Scientist: The target is a DUF4041 domain-containing protein from Micromonosporaceae, possibly just one domain of it: MVTEETALLQEAGAYQYRHPLSDAVAYQSQLSRLQDQIKAMTRKDGGAVKAAIGWTVNGSAAEGRAMVRDFSKLMLRAYNAEADNLVRGLKPYKLDSAADRLGKVAATIAKLGKTMDIRIAEEYHRLRVKELEPHRRLPGEGS

The starting binder is a nanobody: DVQLQASGGGSVQAGGSLRLSCVASQNISDFYTIGWYRQVPGSQRERVALITGKVPLYAGSVEGRFTISRDNAKNSIYLQMNNLKPEDSAVYYCRANNDNEYWGQGTQVTVSS

The two are predicted to dock like this:
Amino acid sequence: MVTEETALLQEAGAYQYRHPLSDAVAYQSQLSRLQDQIKAMTRKDGGAVKAAIGWTVNGSAAEGRAMVRDFSKLMLRAYNAEADNLVRGLKPYKLDSAADRLGKVAATIAKLGKTMDIRIAEEYHRLRVKELEPHRRLPGEGS
Amino acid sequence: DVQLQASGGGSVQAGGSLRLSCVASQNISDFYTIGWYRQVPGSQRERVALITGKVPLYAGSVEGRFTISRDNAKNSIYLQMNNLKPEDSAVYYCRANNDNEYWGQGTQVTVSS
């Protein structure tokens, strides 16, 4: 039976994603690939947020799964809201500040979610931070 | 109040290596962003490398040559710089952020042709 943790992780990517316009055709192509990778990770089990497997509450696996699912969903929503806000307001001279703010959200989630091992997936964070760095060449994924 | 002490700069020939160190006066495990920046006189300070959410990111000009790391047990931040080029010459500053922003005093790196 497919677990609610699987459904939670997939649901985490349902929220709308946007990016400001690029200045160059080549940059637009790289940005489109980045956006596709972000979308793909939000649909993938354990793609955008990681959490404990087999967590229990008072011996109940079902209550444990529900708690992990609910906290993961809330925390990922907070992360995505900040990431989208930073992308929408991005200016070249504000890149470091934006990376700091998104890093703070990721660190806060890891700290608050420590007992259930809830944290933003490292690759998802990398993609969202690269989204903040205009004109950068995307790293190779499949080599 | 956190103090960052940067060291490890010096003079090397092009193609050489240096390892920068930055020691914090307190536990750095709570810092959610750490990084290295560099500045050439008359220019704005630029980001070289950072770690955020355990993910290292690099400026394109140094990717593949530089490696940022942290050692929470030693309260230290490092930058391993390989295959150095003259354009890497700058004052390098470490930075850490945990709701407050802290900067090291800088360490000079000079790469000769």

How does it sit?

Colleague: Every structure and outcome here is computed, with no experimental check. Numbering runs sequentially along each chain, not by an antibody scheme.

The nanobody covers a mostly helical surface. In CDR1, Tyr32 lies against the target's Gly103, Lys104 and Ala107, and Thr33 against its Asp100. CDR2 meets target Glu122, His125, Arg126 and Val129. In CDR3, Arg95 and Asp99 form salt bridges with target Asp100 and Lys104, respectively. Framework Tyr37 and Arg47 reach target Asp96, and Arg47 also pairs with Glu133.

Scientist: What does asparagine in place of Thr52 do in CDR2?

Colleague: Predicted affinity falls. Asparagine keeps a hydrogen bond to target His125 but loses threonine's backbone bond to it and the contact with Val129. A small hydroxyl side chain may fit better than the longer amide. The starting design remains the parent sequence.

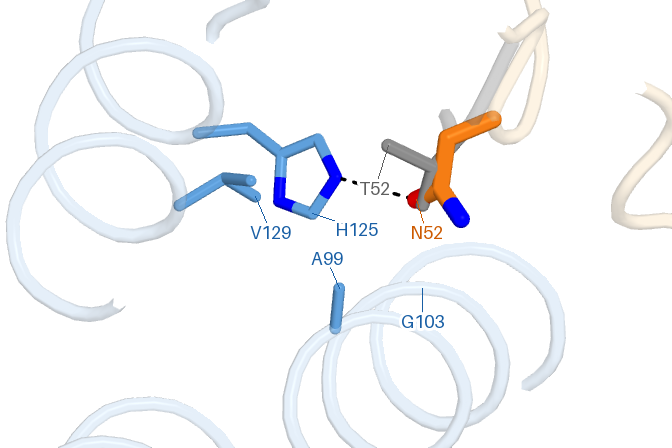
Asparagine in place of Thr52 near target His125 and Val129, with the old side chain gray, the new one orange and target residues blue. Throughout, dashed lines are the polar contacts of just the one model drawn; the description keeps to bonds found in a majority of the models.

Scientist: What about histidine in place of Tyr32, tryptophan in place of Leu50 and asparagine in place of Leu57?

Colleague: The variant is a much poorer predicted binder, with no dependable placement. It shrinks the CDR1 ring, enlarges a CDR2 residue that only grazed target Ala99, and makes the one against Val129 polar. Any could be responsible.

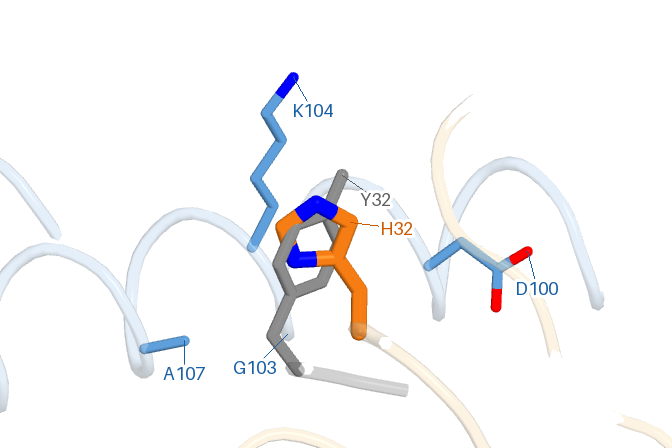
Histidine in place of Tyr32, with target Gly103, Lys104 and Ala107.

Scientist: And tyrosine in place of Asp30 in CDR1, with glutamate in place of Gly53 in CDR2?

Colleague: Predicted affinity falls sharply, and the pose becomes uncertain. Asp30 had no consistent partner and Gly53 only brushed target His125, so the old contacts explain little.

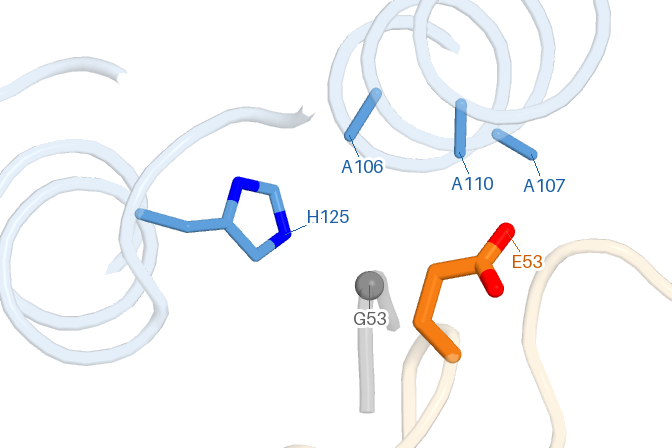
Glutamate in place of Gly53, with target Ala106, Ala107 and His125.

Scientist: Glutamate in place of Tyr32, by itself?

Colleague: The calculation strongly disfavors it and gives no reliable pose. Glutamate might seem to suit target Lys104, but the broad ring covering Gly103 and Ala107 probably matters more than a charge there.

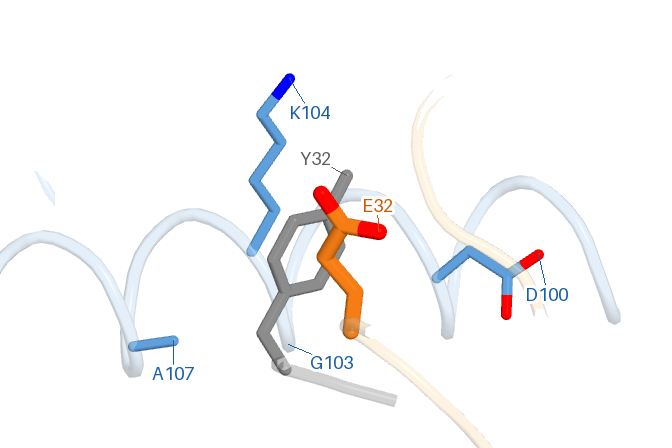
Glutamate in place of Tyr32, with target Asp100, Gly103, Lys104 and Ala107.

Scientist: In CDR3, how does asparagine in place of Arg95 fare?

Colleague: Predicted affinity is far lower, with no trustworthy pose. Short, neutral asparagine cannot form the salt bridge with target Asp100, which suggests that this pair anchors the interface.

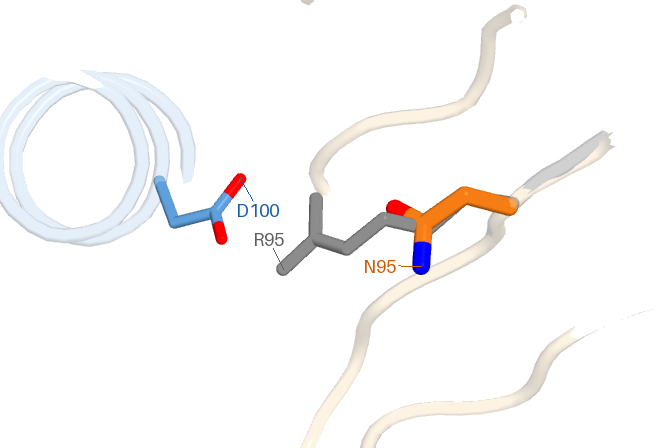
Asparagine in place of Arg95, overlaid on the parent's pose near target Asp100.

Scientist: Suppose we have tyrosine in place of Asp30, tyrosine in place of Arg95 and lysine in place of Asn97?

Colleague: The modelled interaction gets much weaker, and the placement is unresolved. Asn97 only skimmed target Asp100, and a positive charge there does not rescue this variant. Losing Arg95 is a plausible cause, though the substitutions cannot be separated.

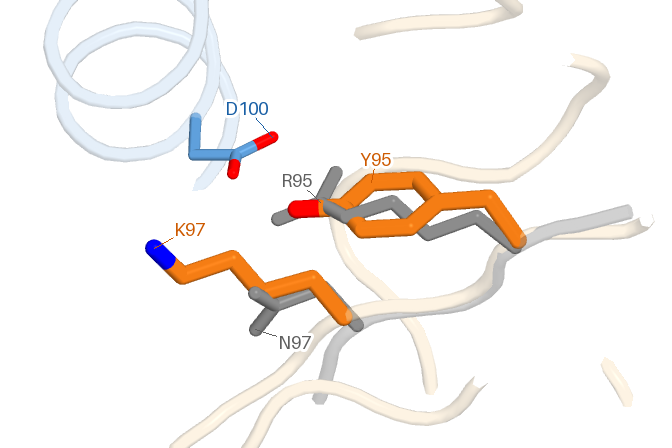
Tyrosine in place of Arg95 and lysine in place of Asn97, overlaid on the parent's pose near target Asp100.

Scientist: Isoleucine in place of Thr33, leucine in place of Gly53 and arginine in place of Asp99?

Colleague: Predicted affinity drops steeply, with no credible pose. Isoleucine removes a hydroxyl beside target Asp100, leucine adds bulk near His125, and arginine could repel Lys104, the aspartate's former partner.

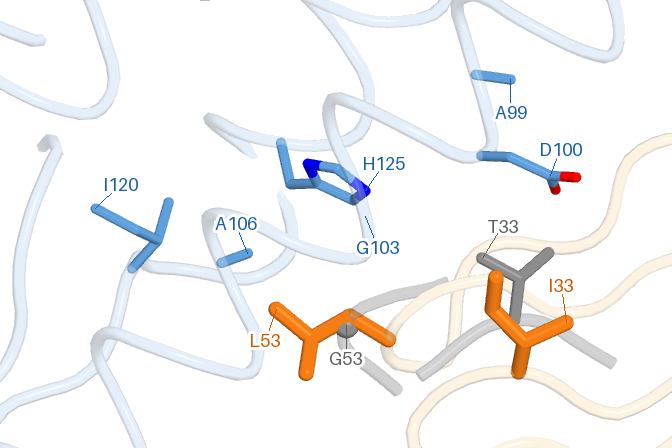
Isoleucine in place of Thr33 and leucine in place of Gly53, with target Asp100, Ala106 and His125.

Scientist: Valine in place of Asp30, with isoleucine in place of Leu50?

Colleague: This is a far poorer predicted binder, and its position is uncertain. Neither original residue made much contact, so the contacts give no explanation. Both replacements branch close to the backbone, which might disturb the loops.

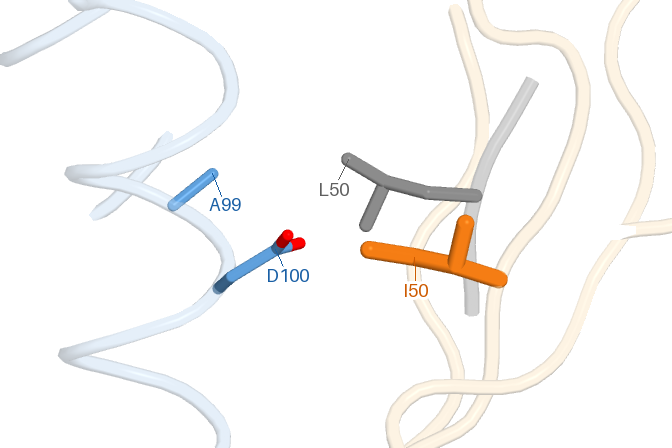
Isoleucine in place of Leu50, with target Ala99 and Asp100.

Scientist: What follows from leucine in place of Thr33, threonine in place of Arg95 and alanine in place of Asn97?

Colleague: Predicted affinity is much lower, without a dependable pose. All three sat by target Asp100, whose carboxylate would lose polar neighbours and its salt bridge. The parent sequence is still the starting design.

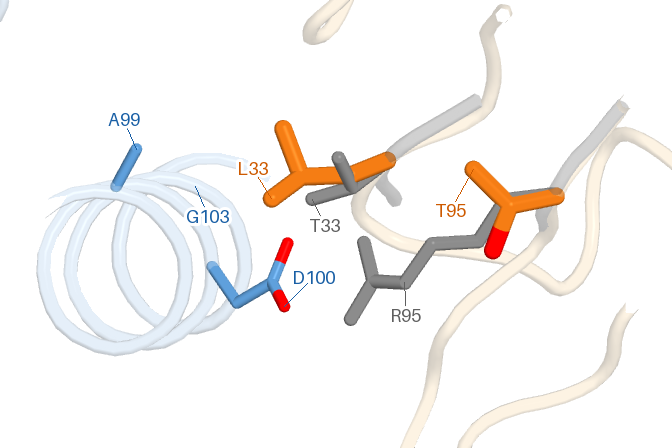
Leucine in place of Thr33 and threonine in place of Arg95, overlaid on the parent's pose near target Asp100.

Scientist: Back in CDR2, phenylalanine in place of Leu57?

Colleague: Predicted affinity rises. Leucine touched target Val129, while the ring reaches Arg126 too, probably burying more surface. Binder Arg47 loses its close fit against Asp96 but keeps the salt bridge. This variant becomes the parent sequence.

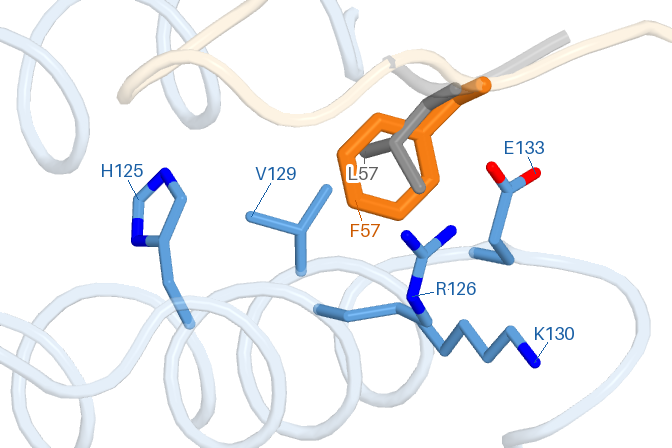
Phenylalanine in place of Leu57, with target Arg126 and Val129.

Scientist: Next, serine in place of Thr52, serine in place of Gly53 and tyrosine in place of Asn97?

Colleague: The modelled interaction gets stronger. Ser52 gives up target Val129 but keeps the parent's hydrogen bonds to His125 and the Ala99 backbone. Ser53 rests against His125, and binder Leu50 settles against Ala99. Tyr97 stays against Asp100 without the hydrogen bond asparagine made in this parent. Closer packing may explain the gain, though no single substitution can be credited. All three carry forward.

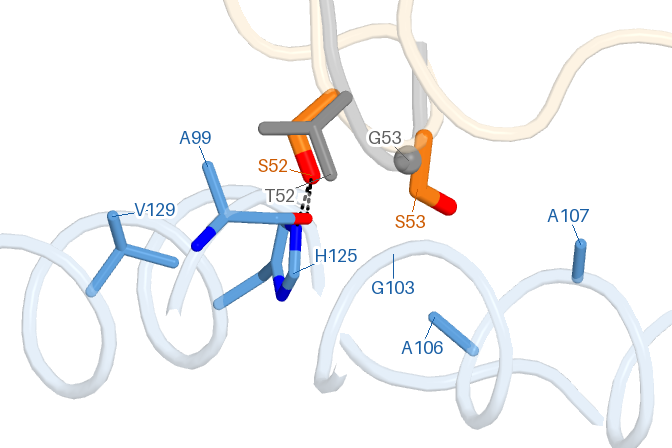
Serine in place of both Thr52 and Gly53, with target Ala99, His125 and Val129.

Scientist: Then tyrosine in place of Leu50, with asparagine in place of Ser53?

Colleague: Predicted affinity is higher, and both join the parent sequence. Tyr50 keeps the contact with target Ala99 and hydrogen-bonds to Glu133. Asn53 touches Ala106 as well as His125 and bonds to the Ile120 backbone. Both seem to benefit from greater reach and a polar tip.

The pose shifts too. Binder Arg47 trades Glu133 for Asp100 and nestles against Asp96 again, Phe57 gains His125, and Ser52 keeps only its side-chain bond to His125.

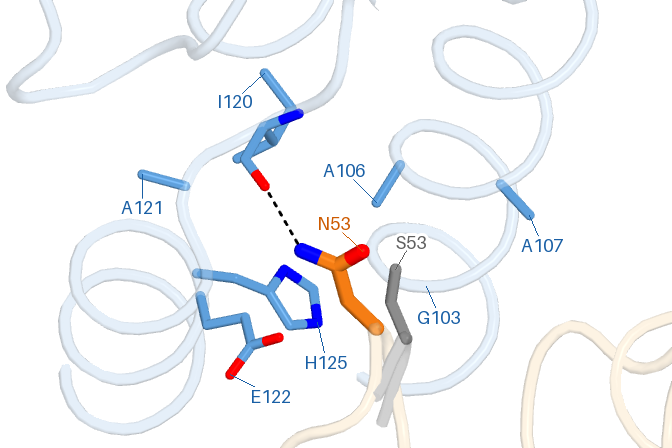
Asparagine in place of Ser53, with target Ala106, Ile120 and His125.

Scientist: What about leucine in place of Tyr50, threonine in place of Ser52 and glycine in place of Asp99?

Colleague: The calculation heavily disfavors this variant. Thr52 still bonds to target His125, but Leu50 loses Ala99 and Glu133, and Gly99 loses the Lys104 salt bridge. The pose moves, breaking the binder's Arg47 pairing with Asp100 and its Asn53 bond to Ile120. These losses probably add up.

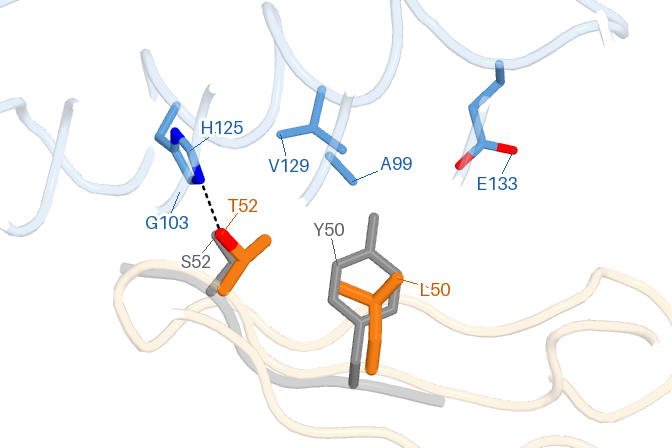
Leucine in place of Tyr50 and threonine in place of Ser52, with target Ala99, His125 and Glu133.

Scientist: Aspartate in place of Phe57?

Colleague: Predicted affinity falls. Aspartate gains a salt bridge with target Lys130, but sits near the like-charged Glu133 and abandons the ring's contacts with His125, Arg126 and Val129. The pose shifts, and binder Arg47 swaps Asp100 for Glu133. The new charge pair apparently cannot repay the lost packing.

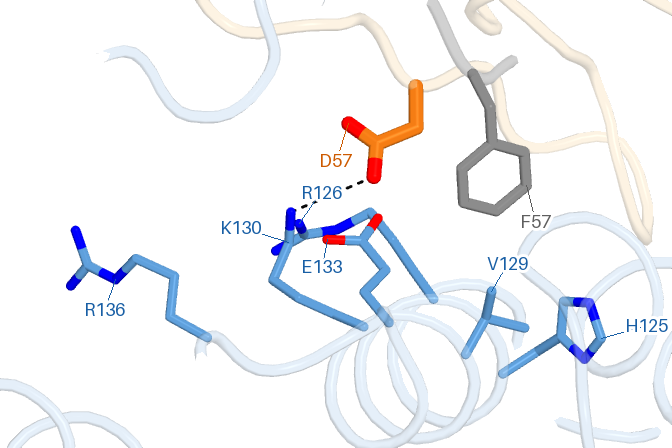
Aspartate in place of Phe57, with target Val129, Lys130 and Glu133.

Scientist: And that substitution together with tryptophan in place of Tyr32 and glutamine in place of Asn53?

Colleague: Predicted affinity is far lower than the parent's. Asp57 makes the same trade, and binder Arg47 again loses Asp100. Trp32 preserves the contacts with target Lys104 and Ala107. Gln53 still touches Ala106 and His125 but misses the Ile120 backbone, perhaps because it is too long. Either could account for the extra loss.

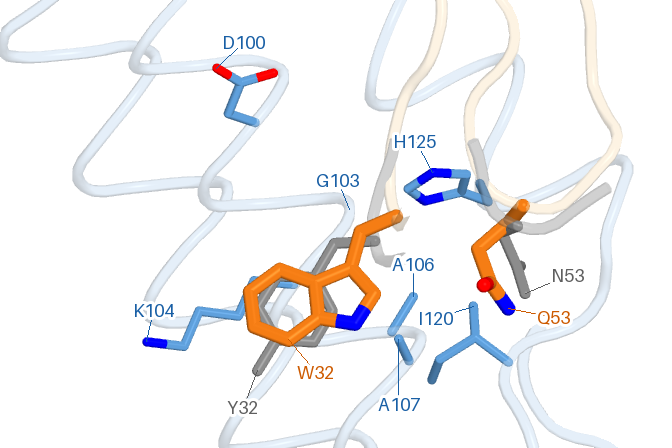
Tryptophan in place of Tyr32 and glutamine in place of Asn53, with target Lys104, Ala107, Ile120 and His125.

Scientist: Phenylalanine in place of both Asn53 and Tyr58 in CDR2?

Colleague: Predicted affinity is essentially unchanged, so the parent sequence stays. Phe53 loses the backbone hydrogen bond but spreads onto target Ala107, Ala110, Arg119 and Ile120, which may compensate. Phe58 loses tyrosine's faint contact with Arg136, and binder Val55 takes over from Phe57 against His125.

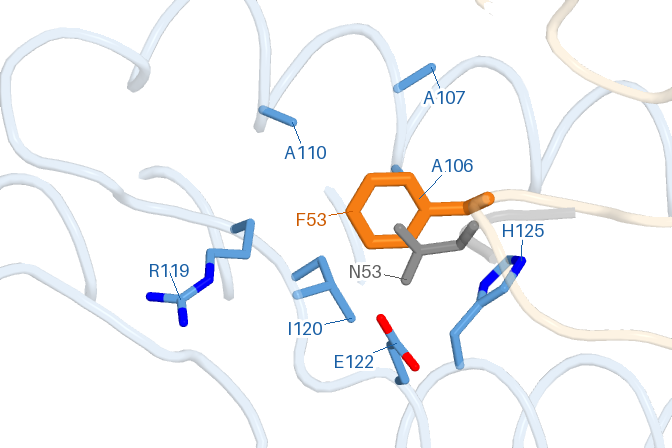
Phenylalanine in place of Asn53, with target Ala107, Ala110, Arg119 and Ile120.

Scientist: Which design comes out best overall?

Colleague: The one carrying Tyr50, Ser52, Asn53, Phe57 and Tyr97. It is a far better predicted binder than the start, with a confidently modelled interface: DVQLQASGGGSVQAGGSLRLSCVASQNISDFYTIGWYRQVPGSQRERVAYISNKVPFYAGSVEGRFTISRDNAKNSIYLQMNNLKPEDSAVYYCRAYNDNEYWGQGTQVTVSS

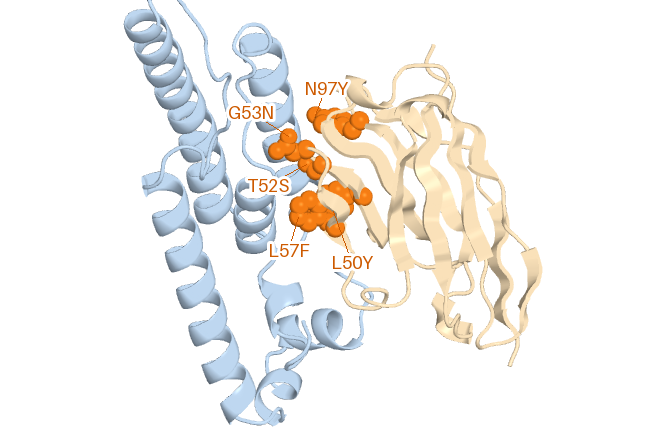
The final complex, with the target pale blue, the binder pale orange and side chains that differ from the start as orange spheres.

Scientist: So what does this target want from a binder?

Colleague: The predictions favor positive and polar partners for target Asp96 and Asp100, supplied by binder Arg47, Arg95, Thr33 and Tyr37, with Tyr97 alongside. For target Lys104, they favor the binder's Tyr32 ring and acidic Asp99.

In CDR2, they favor an aromatic at 57 over target His125, Arg126 and Val129, and a small hydroxyl at 52 for His125. The best design also has tyrosine at 50, reaching Glu133, and asparagine at 53, reaching the Ile120 backbone, though a variant with phenylalanine at 53 does about as well.

They disfavor acids replacing the rings at 32 or 57, asparagine at 52, and losing Arg95. Every variant altering binder Asp30 or Asp99 also fares much worse, but always with other substitutions, so those warnings are less certain.